# Designing a minibinder against a Spirosomataceae ACT domain-containing protein

Target sequence: MSATHLTEHWLQTVYQVVGQERLAFVSDIAQAIQQDETCRLADLHFETDGVQVRGRLTIRTLDARHLFDIPRRLRAVRGVVSVKKV

Starting binder: MSEIRKIRRFRKALRRFRRLLARYREAVRNGDDSARERAKADLKEQAFLIIRRFFRHNGSAERIKEMEVDVNDSSSGNLILSVRLEFEPEEEAQ

A model of the two together, with the target as the first chain:
């Protein structure tokens, strides 16, 4: 049996996001990450105090090229103030 | 479902959430612990529905394995809404 060349190795990264409070924020963040099949959310945790939203995202990607693109996608979401790789 | 009806459902749900949040803030100002706890329970339930609806609308809700919503008071008198989503991993051949 040959090596499993079709087996994909997911790269996992964690980001912290801070932004302006709005309930659509969570789903908009998720949508920005899941624009294609090469990036997947594994875990998403958001907290808000009614003014600021703070989130932590665990993201898996099949393609290292997307590691640069992920912060840019997140920063493009309306209301995002900062994105920091953990 | 038409896009107009989807938008109206989202807006209605968001208005209710904002009203519940206003009730929470009023209860905090008044020191009304019973009203505060009721608003927290309602906010938790409403937030759960809204967030699940947004994910369903975006077509990615099918991957949600677990969703937890918690509402906690903060020392500053503000509400802390915490949402945690765990997603199903893709179970592909190894």
């Amino acid at each position: 049996m040959s090596a499993t060349h079709l087996t994909e190795h997911w790269l996992q990264t964690v980001y912290q996001v801070v932004g302006q409070e709005r309930l659509a924020f969570v789903s908009d963040i998720a949508q920005a990450i899941q624009q294609d099949e090469t990036c997947r959310l594994a875990d998403l945790h958001f907290e808000t105090d009614g003014v600021q939203v703070r989130g932590r995202l665990t993201i898996r990607t099949l393609d290292a090229r997307h590691l640069f693109d992920i912060p840019r996608r997140l920063r493009a979401v309306r209301g995002v103030v900062s994105v920091k790789k953990v | 479902m038409s896009e107009i009806r989807k938008i109206r459902r989202f807006r209605k749900a968001l208005r209710r959430f904002r009203r519940l949040l206003a009730r929470y803030r009023e209860a905090v100002r008044n020191g009304d612990d019973s009203a505060r706890e009721r608003a927290k329970a309602d906010l938790k339930e409403q937030a759960f529905l809204i967030i699940r609806r947004f994910f369903r609308h975006n077509g990615s809700a099918e991957r949600i394995k677990e969703m937890e919503v918690d509402v906690n008071d903060s020392s500053s008198g503000n509400l802390i809404l915490s949402v945690r989503l765990e997603f199903e991993p893709e179970e592909e051949a190894q």

All structures and binding outcomes here are predictions from modelled interfaces, not measurements.

## Variant 1

The mutations were R63W, L79P, L81R and E90D. In the binder's loops, R63 sat near the target's like-charged R40, E90 formed a salt bridge with R40, and L79 grazed target residues T48, D49 and G50. L81, on the binder's second strand, packed against target T48 and shared a backbone hydrogen bond with it.

After these mutations, the binder was predicted to hold the target far more loosely than the starting design did. It could not be placed reliably on the target, so no single mutation could be blamed. The starting design remained the running best.

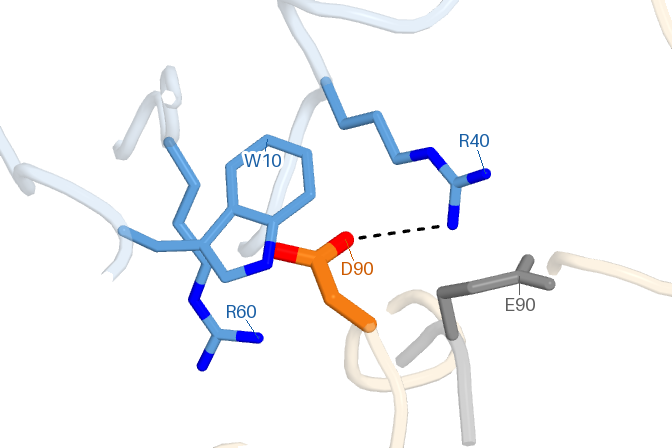
E90D near target W10, R40 and R60, with the old side chain in gray, the new one in orange and target residues in blue. Each close-up shows one of several predicted models, with close polar atoms joined by dashes; the text goes by what most predictions agree on, which may be fewer bonds.

## Variant 2

S60L replaced a loop serine that hydrogen-bonded to target Q34.

Basically, S60L pushed predicted binding upward. Leucine lay against target A30, Q31 and Q34, at the end of a helix, and binder F87 gained contact with target L44. Covering this patch with a nonpolar side chain was probably worth more than a hydrogen bond that water could also supply. S60L entered the running best.

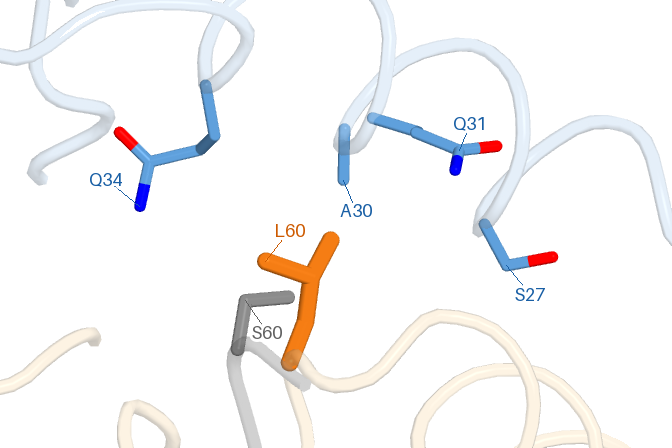
S60L with target S27, A30, Q31 and Q34.

## Variant 3

L81N changed the strand leucine that both packed on target T48 and bonded to its backbone.

For this variant, the computed affinity declined. The backbone bond survived, but the packing went, as did contacts from binder I80 to target D49 and binder S82 to target H45. Asparagine was probably too short and polar to cover the threonine. The mutation was dropped.

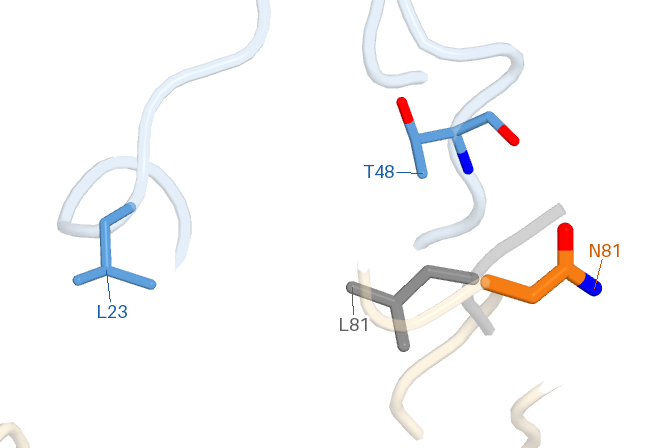
L81N with target L23 and T48.

## Variant 4

This variant combined F54H, E86Y and F87M. F54, on the binder's second helix, rested on target L23 and A24. On the second strand, E86 only brushed target A42 and D43, whereas F87 packed on target L41, A42 and L44 and bonded to the A42 backbone.

Compared with the running best, the combination was predicted to reduce affinity greatly. H54 contacted target A24 and S27, Y86 stayed marginal, and M87 lost both the firm packing and the backbone bond. Loosening this end of the strand pairing was a plausible cause, though not tested separately. Nothing was kept.

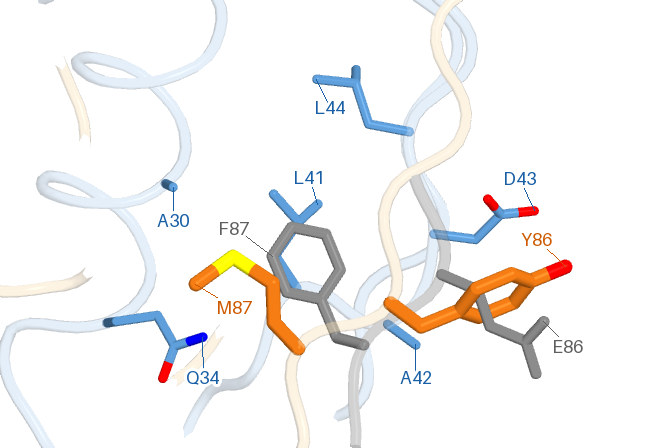
F87M and E86Y with target A30, Q34 and L41 through L44.

## Variant 5

The mutations were L14R, I50V, L85S and A93L. L14 and I50, one on each binder helix, packed on target L23. Strand residue L85 packed on target L44 and paired with its backbone, while A93, near the binder's end, had no lasting contact.

Binding-wise, the variant was predicted to be impaired. V50 and S85 retained their contacts, but R14 hardly reached target L23, L93 only grazed target E8, and binder F55 lost target A30. Placing polar side chains against two target leucines may have been costly. The running best stood.

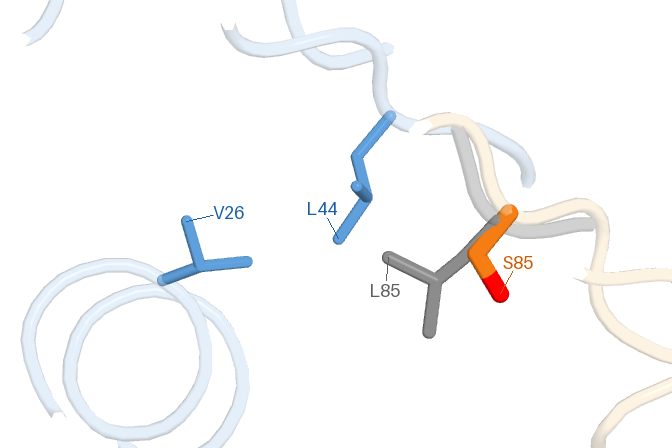
L85S with target V26 and L44.

## Variant 6

N58K altered a second-helix asparagine that hydrogen-bonded to target S27, including its backbone, and packed on target Q31.

After N58K, the modelled binder held the target more tightly than the running best did. Lysine lay along target S27, D28 and Q31 and formed a salt bridge with D28. Its long, flexible chain seemed well suited to covering the helix surface while delivering a positive charge to the aspartate. N58K was carried forward.

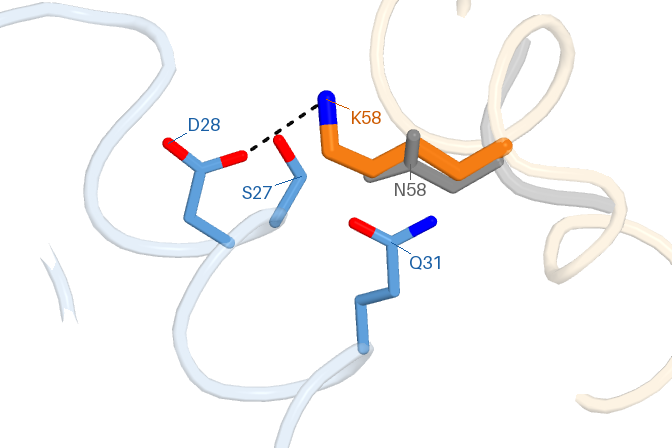
N58K with target S27, D28 and Q31.

## Variant 7

K58F and L85D changed the lysine bridging to target D28 and the strand leucine lying against target L44.

Basically, the pair pushed predicted binding sharply downward, and no trustworthy bound arrangement emerged. Phenylalanine cannot make a salt bridge, and aspartate would put a charge against a hydrophobic neighbour, so either might have been responsible. Both were discarded.

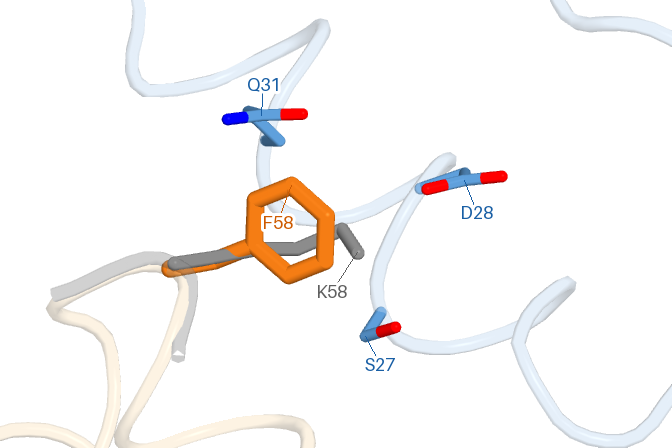
K58F laid onto the earlier design's pose, with target S27, D28 and Q31.

## Variant 8

This variant carried F54E, L81R, E86R and E90D. F54 had packed on target L23 and A24, and L81 on target T48. E86 skimmed target A42 and D43, and E90 bridged to target R40.

For this variant, the predicted affinity fell. E54 made only glancing contact, and R81 kept its backbone bond to target T48 without the packing. R86 remained peripheral, and D90 preserved the salt bridge. The lost packing offered a likely explanation, though it could not be assigned to one mutation. None was retained.

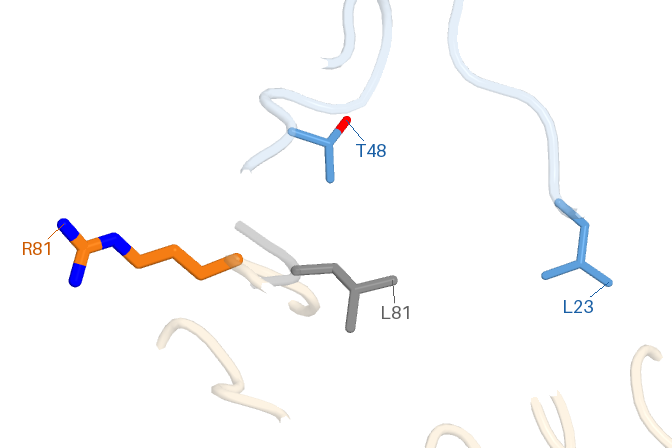
L81R with target L23 and T48.

## Variant 9

P89L replaced a proline just beyond the binder's second strand that made no persistent target contact.

Compared with the running best, P89L was predicted to preserve affinity. Leucine reached target A42 and R60, but these contacts at the rim apparently added little. Proline stayed.

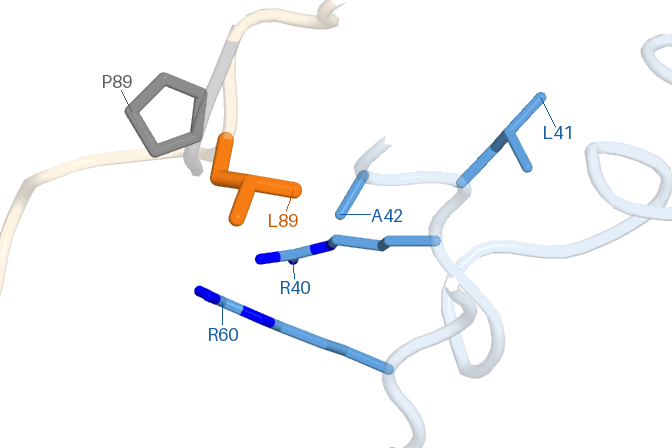
P89L with target R40, L41, A42 and R60.

## Variant 10

The mutations were L85I, F87I and E90K. L85 and F87 paired with the backbones of target L44 and A42, respectively, and both packed on L44, with F87 also covering L41 and A42. E90 held its salt bridge to target R40.

Binding-wise, the variant was severely impaired in the model. I85 kept the leucine's contacts, I87 no longer reached target L44, and K90 came away from the target. Trading an acid for a base beside target R40 probably hurt, and the smaller side chain at 87 may have contributed. The set was rejected.

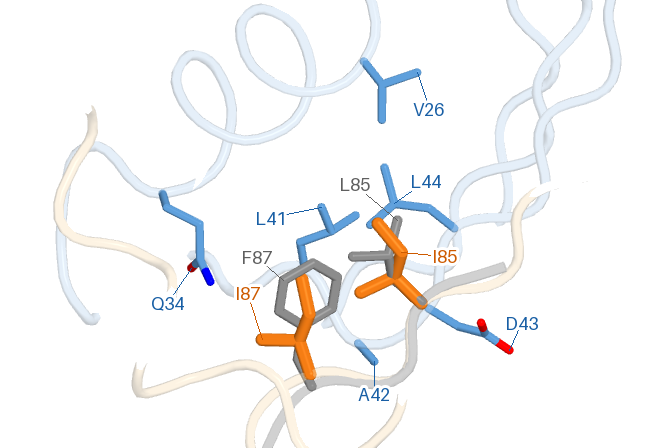
F87I and L85I with target V26, Q34 and L41 through L44.

## Variant 11

M67L, L81R and E90N came together. M67, on the binder's first strand, had no regular target contact, while L81 engaged target T48 and E90 engaged target R40.

After these mutations, the binder was expected to hold the target much more loosely than the running best did. The model gave no dependable placement. Losing the negative charge at 90 was one possible cause, but there were no contacts to check it against. The running best was unchanged.

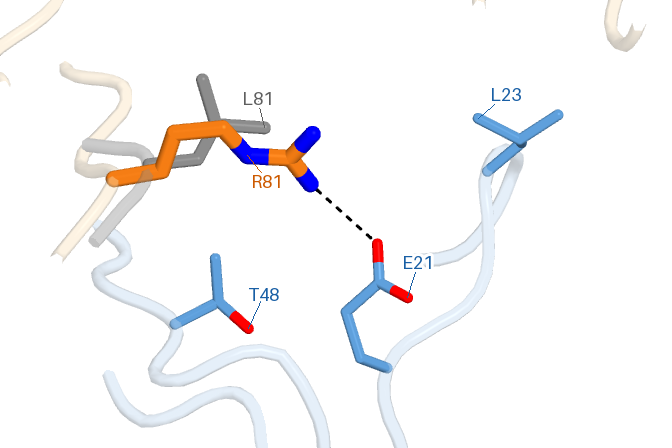
L81R with target E21, L23 and T48.

## Variant 12

This variant combined I80V, L85P and E90Q. Strand residue I80 packed on target D49, L85 paired with target L44, and E90 bridged to target R40.

Basically, the combination drove predicted binding far downward. P85 still touched target L44 but lost the backbone bond, and farther along, binder L81 lost its hold on target T48. V80 shifted to target E47, and Q90 scarcely met target R40. Proline lacks a backbone NH and fits poorly within a sheet, so it probably disrupted the pairing. All three were dropped.

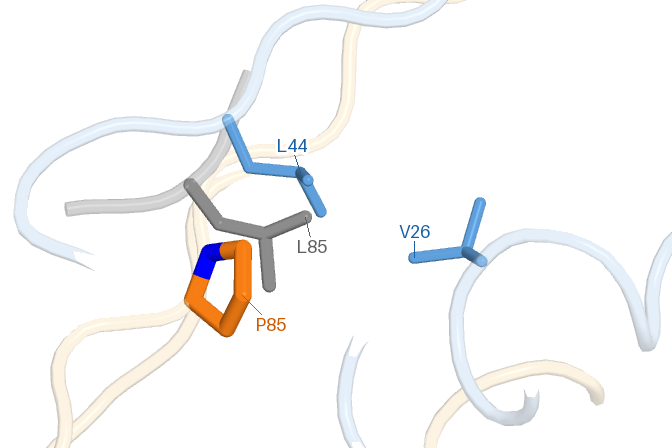
L85P with target V26 and L44.

## Variant 13

The mutations were F54Q and R63W. F54 packed on target L23 and A24. R63 hydrogen-bonded to target Q34 but also sat close to the positive target R40.

For this variant, the computed affinity improved. Q54 kept the same packing partners, while W63 only brushed target Q34 and R40. Binder F10, I80 and F87 gained contacts with target L23, E47 and D43, respectively. Relief of charge repulsion may have helped, although neither mutation was isolated. Both joined the running best.

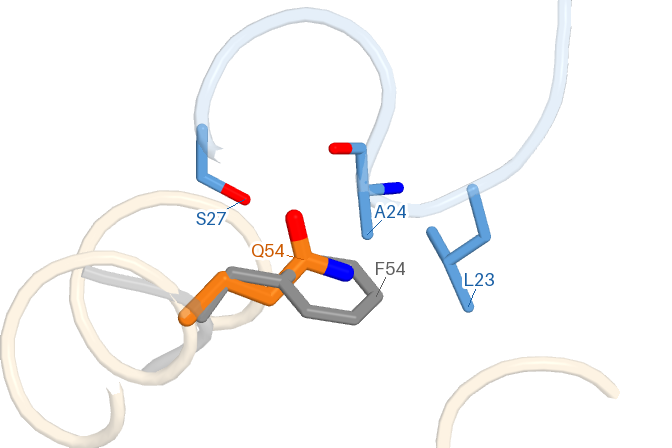
F54Q with target L23, A24 and S27.

## Variant 14

This variant carried L14V, L79P, S82I and L85I. By now L14 had no stable target contact, and L79 grazed target T48 and D49. On the strand, S82 hydrogen-bonded to target H45 and packed on E47, while L85 paired with target L44.

Compared with the running best, the set was predicted to enhance affinity. V14 and binder F17 both packed on target L23, and P79 stayed marginal. I82 gave up the hydrogen bond but still lay on target E47, and I85 kept its contacts. Isoleucine's branched side chain favors strands, which may have steadied the pairing, though the credit could not be divided. All four were carried forward.

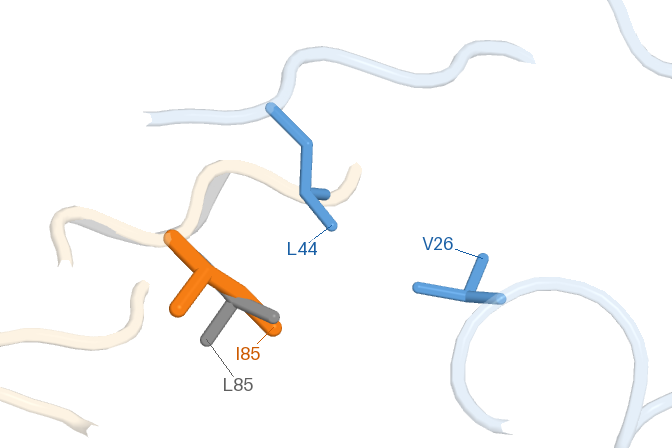
L85I with target V26 and L44.

## Variant 15

W63F and F87L reduced the size of two aromatic residues. W63 now rested on target R40, and F87 covered target L41 through L44 and bonded to the A42 backbone.

Binding-wise, the variant was predicted to be about unchanged. F63 only grazed target Q34. L87 lost target D43 and L44 but kept L41, A42 and the backbone bond, suggesting that these mattered more than the ring's full reach. Neither mutation was adopted.

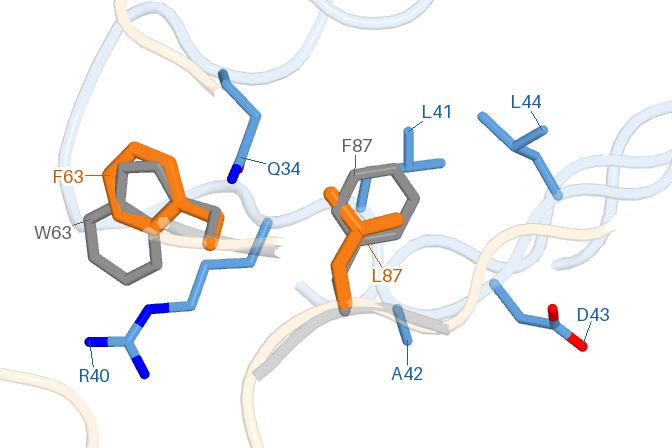
F87L and W63F with target Q34 and R40 through L44.

## Variant 16

The mutations were L60Y, L81R, R84K and E90Y. L60 covered target A30, Q31 and Q34, L81 engaged target T48, and strand residue R84 lay on target H45. E90 packed on target W10 and bridged to R40.

After these mutations, the modelled binder held the target more loosely than the running best did. R81 kept the T48 contacts and added a salt bridge to target E21, and K84 stayed on H45. However, Y60 packed only on target Q31, Y90 touched R40 without a salt bridge, and binder I50 lost target L23. These losses probably outweighed the new charge pair. The variant was set aside.

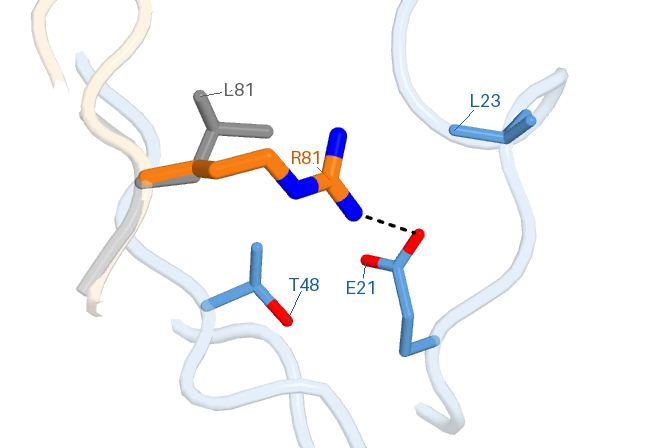
L81R with target E21, L23 and T48.

## Variant 17

This variant combined F17Y, N78R and L81R. F17, on the first helix, packed on target L23. Loop residue N78 only just reached target D49, and L81 still engaged target T48.

Basically, the combination pushed predicted binding upward. Y17 stayed on target L23. R78 formed a salt bridge with target D49 and a hydrogen bond to its backbone, while R81 bridged to target E21 and kept the T48 contacts. Matching these acids with arginines probably helped. The earlier, weaker variants containing L81R had all also mutated E90, so they had not tested it independently. All three mutations entered the running best.

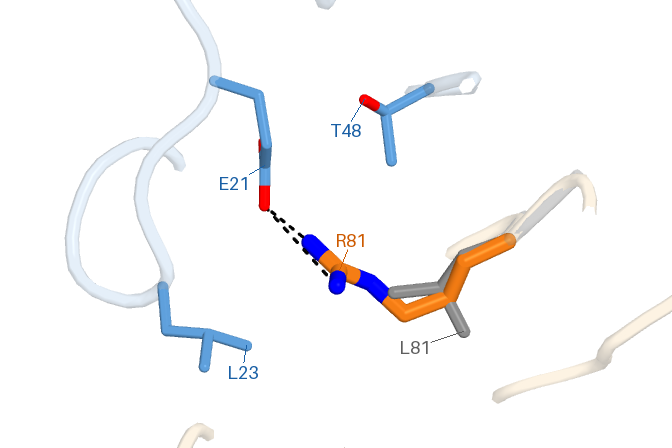
L81R with target E21, L23 and T48.

## Variant 18

E86N changed the strand glutamate that skimmed target A42 and D43.

For this variant, the predicted affinity held steady. Asparagine was equally peripheral, and a new salt bridge between binder E88 and target R60 brought no evident benefit. Position 86 seemed to contribute little, and E86 stayed.

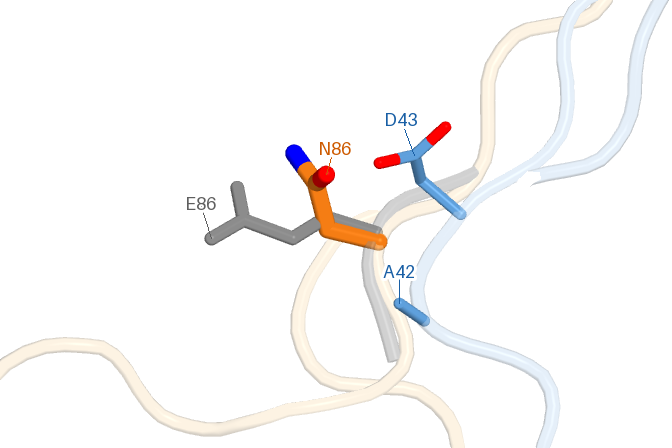
E86N with target A42 and D43.

## Variant 19

R23A shortened an arginine on the binder's first helix that had no sustained target contact.

Compared with the running best, R23A was predicted to leave affinity about the same. Alanine made no lasting contact either, consistent with a position outside the interface. It was not kept.

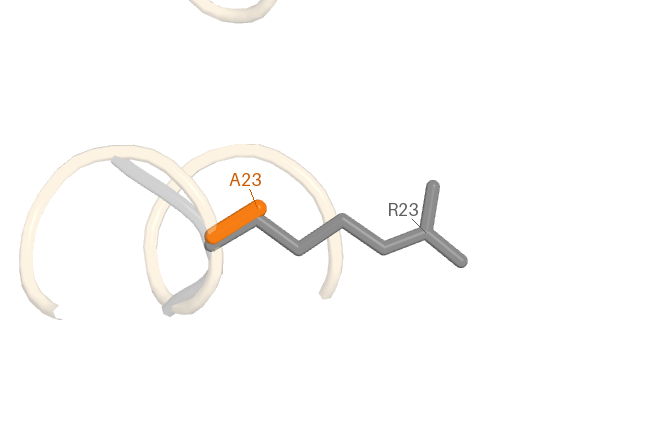
R23A on the binder, with no target residue close enough to be drawn.

## The final design and what the target favors

The best design overall was variant 17: MSEIRKIRRFRKAVRRYRRLLARYREAVRNGDDSARERAKADLKEQAFLIIRRQFRHKGLAEWIKEMEVDVNDSSSGRPIRIVRIEFEPEEEAQ

It carried L14V, F17Y, F54Q, N58K, S60L, R63W, N78R, L79P, L81R, S82I and L85I. Its interface was modelled with confidence, and its predicted binding was far better than the starting design's.

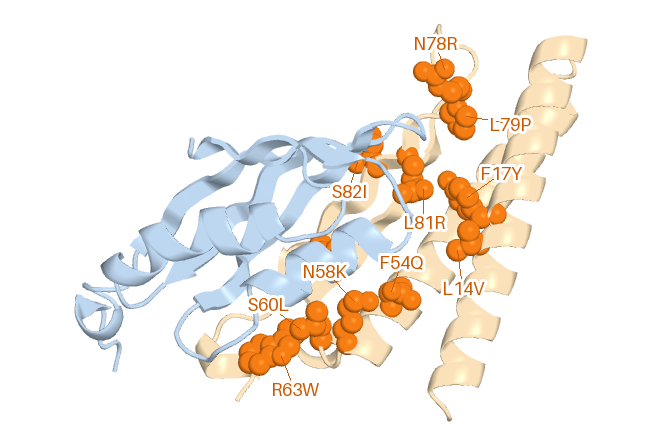
The whole final complex, with the target in pale blue, the binder in pale orange and side chains that differ from the start as orange spheres.

The predictions favored a binder strand paired along the target's strand, with binder positions 81, 83, 85 and 87 bonded to the backbones of target T48, F46, L44 and A42. Position 81 suited a side chain large enough to cover T48, 85 suited leucine or isoleucine, and 87 suited phenylalanine or leucine.

Beside that strand, they favored hydrophobic cover: binder V14, Y17 and I50 on target L23, F10 on target A24, and F55 on target V26, S27 and A30. The clearest individual gains came from leucine at 60, over target A30, Q31 and Q34, and lysine at 58, facing target D28.

At the edges, the models favored complementary charge, with arginines at 78 and 81 facing target D49 and E21, and an uncharged aromatic at 63 near target R40. Keeping glutamate at 90 also looked prudent, although its salt bridge to R40 was absent from the final model: every variant that changed it fared worse, always alongside other mutations.

The predictions argued against a short polar residue at 81 and, less directly, against proline or polar residues at 85 and positive charge near target R40. The single mutations tried at binder positions 23, 86 and 89 offered no predicted gain.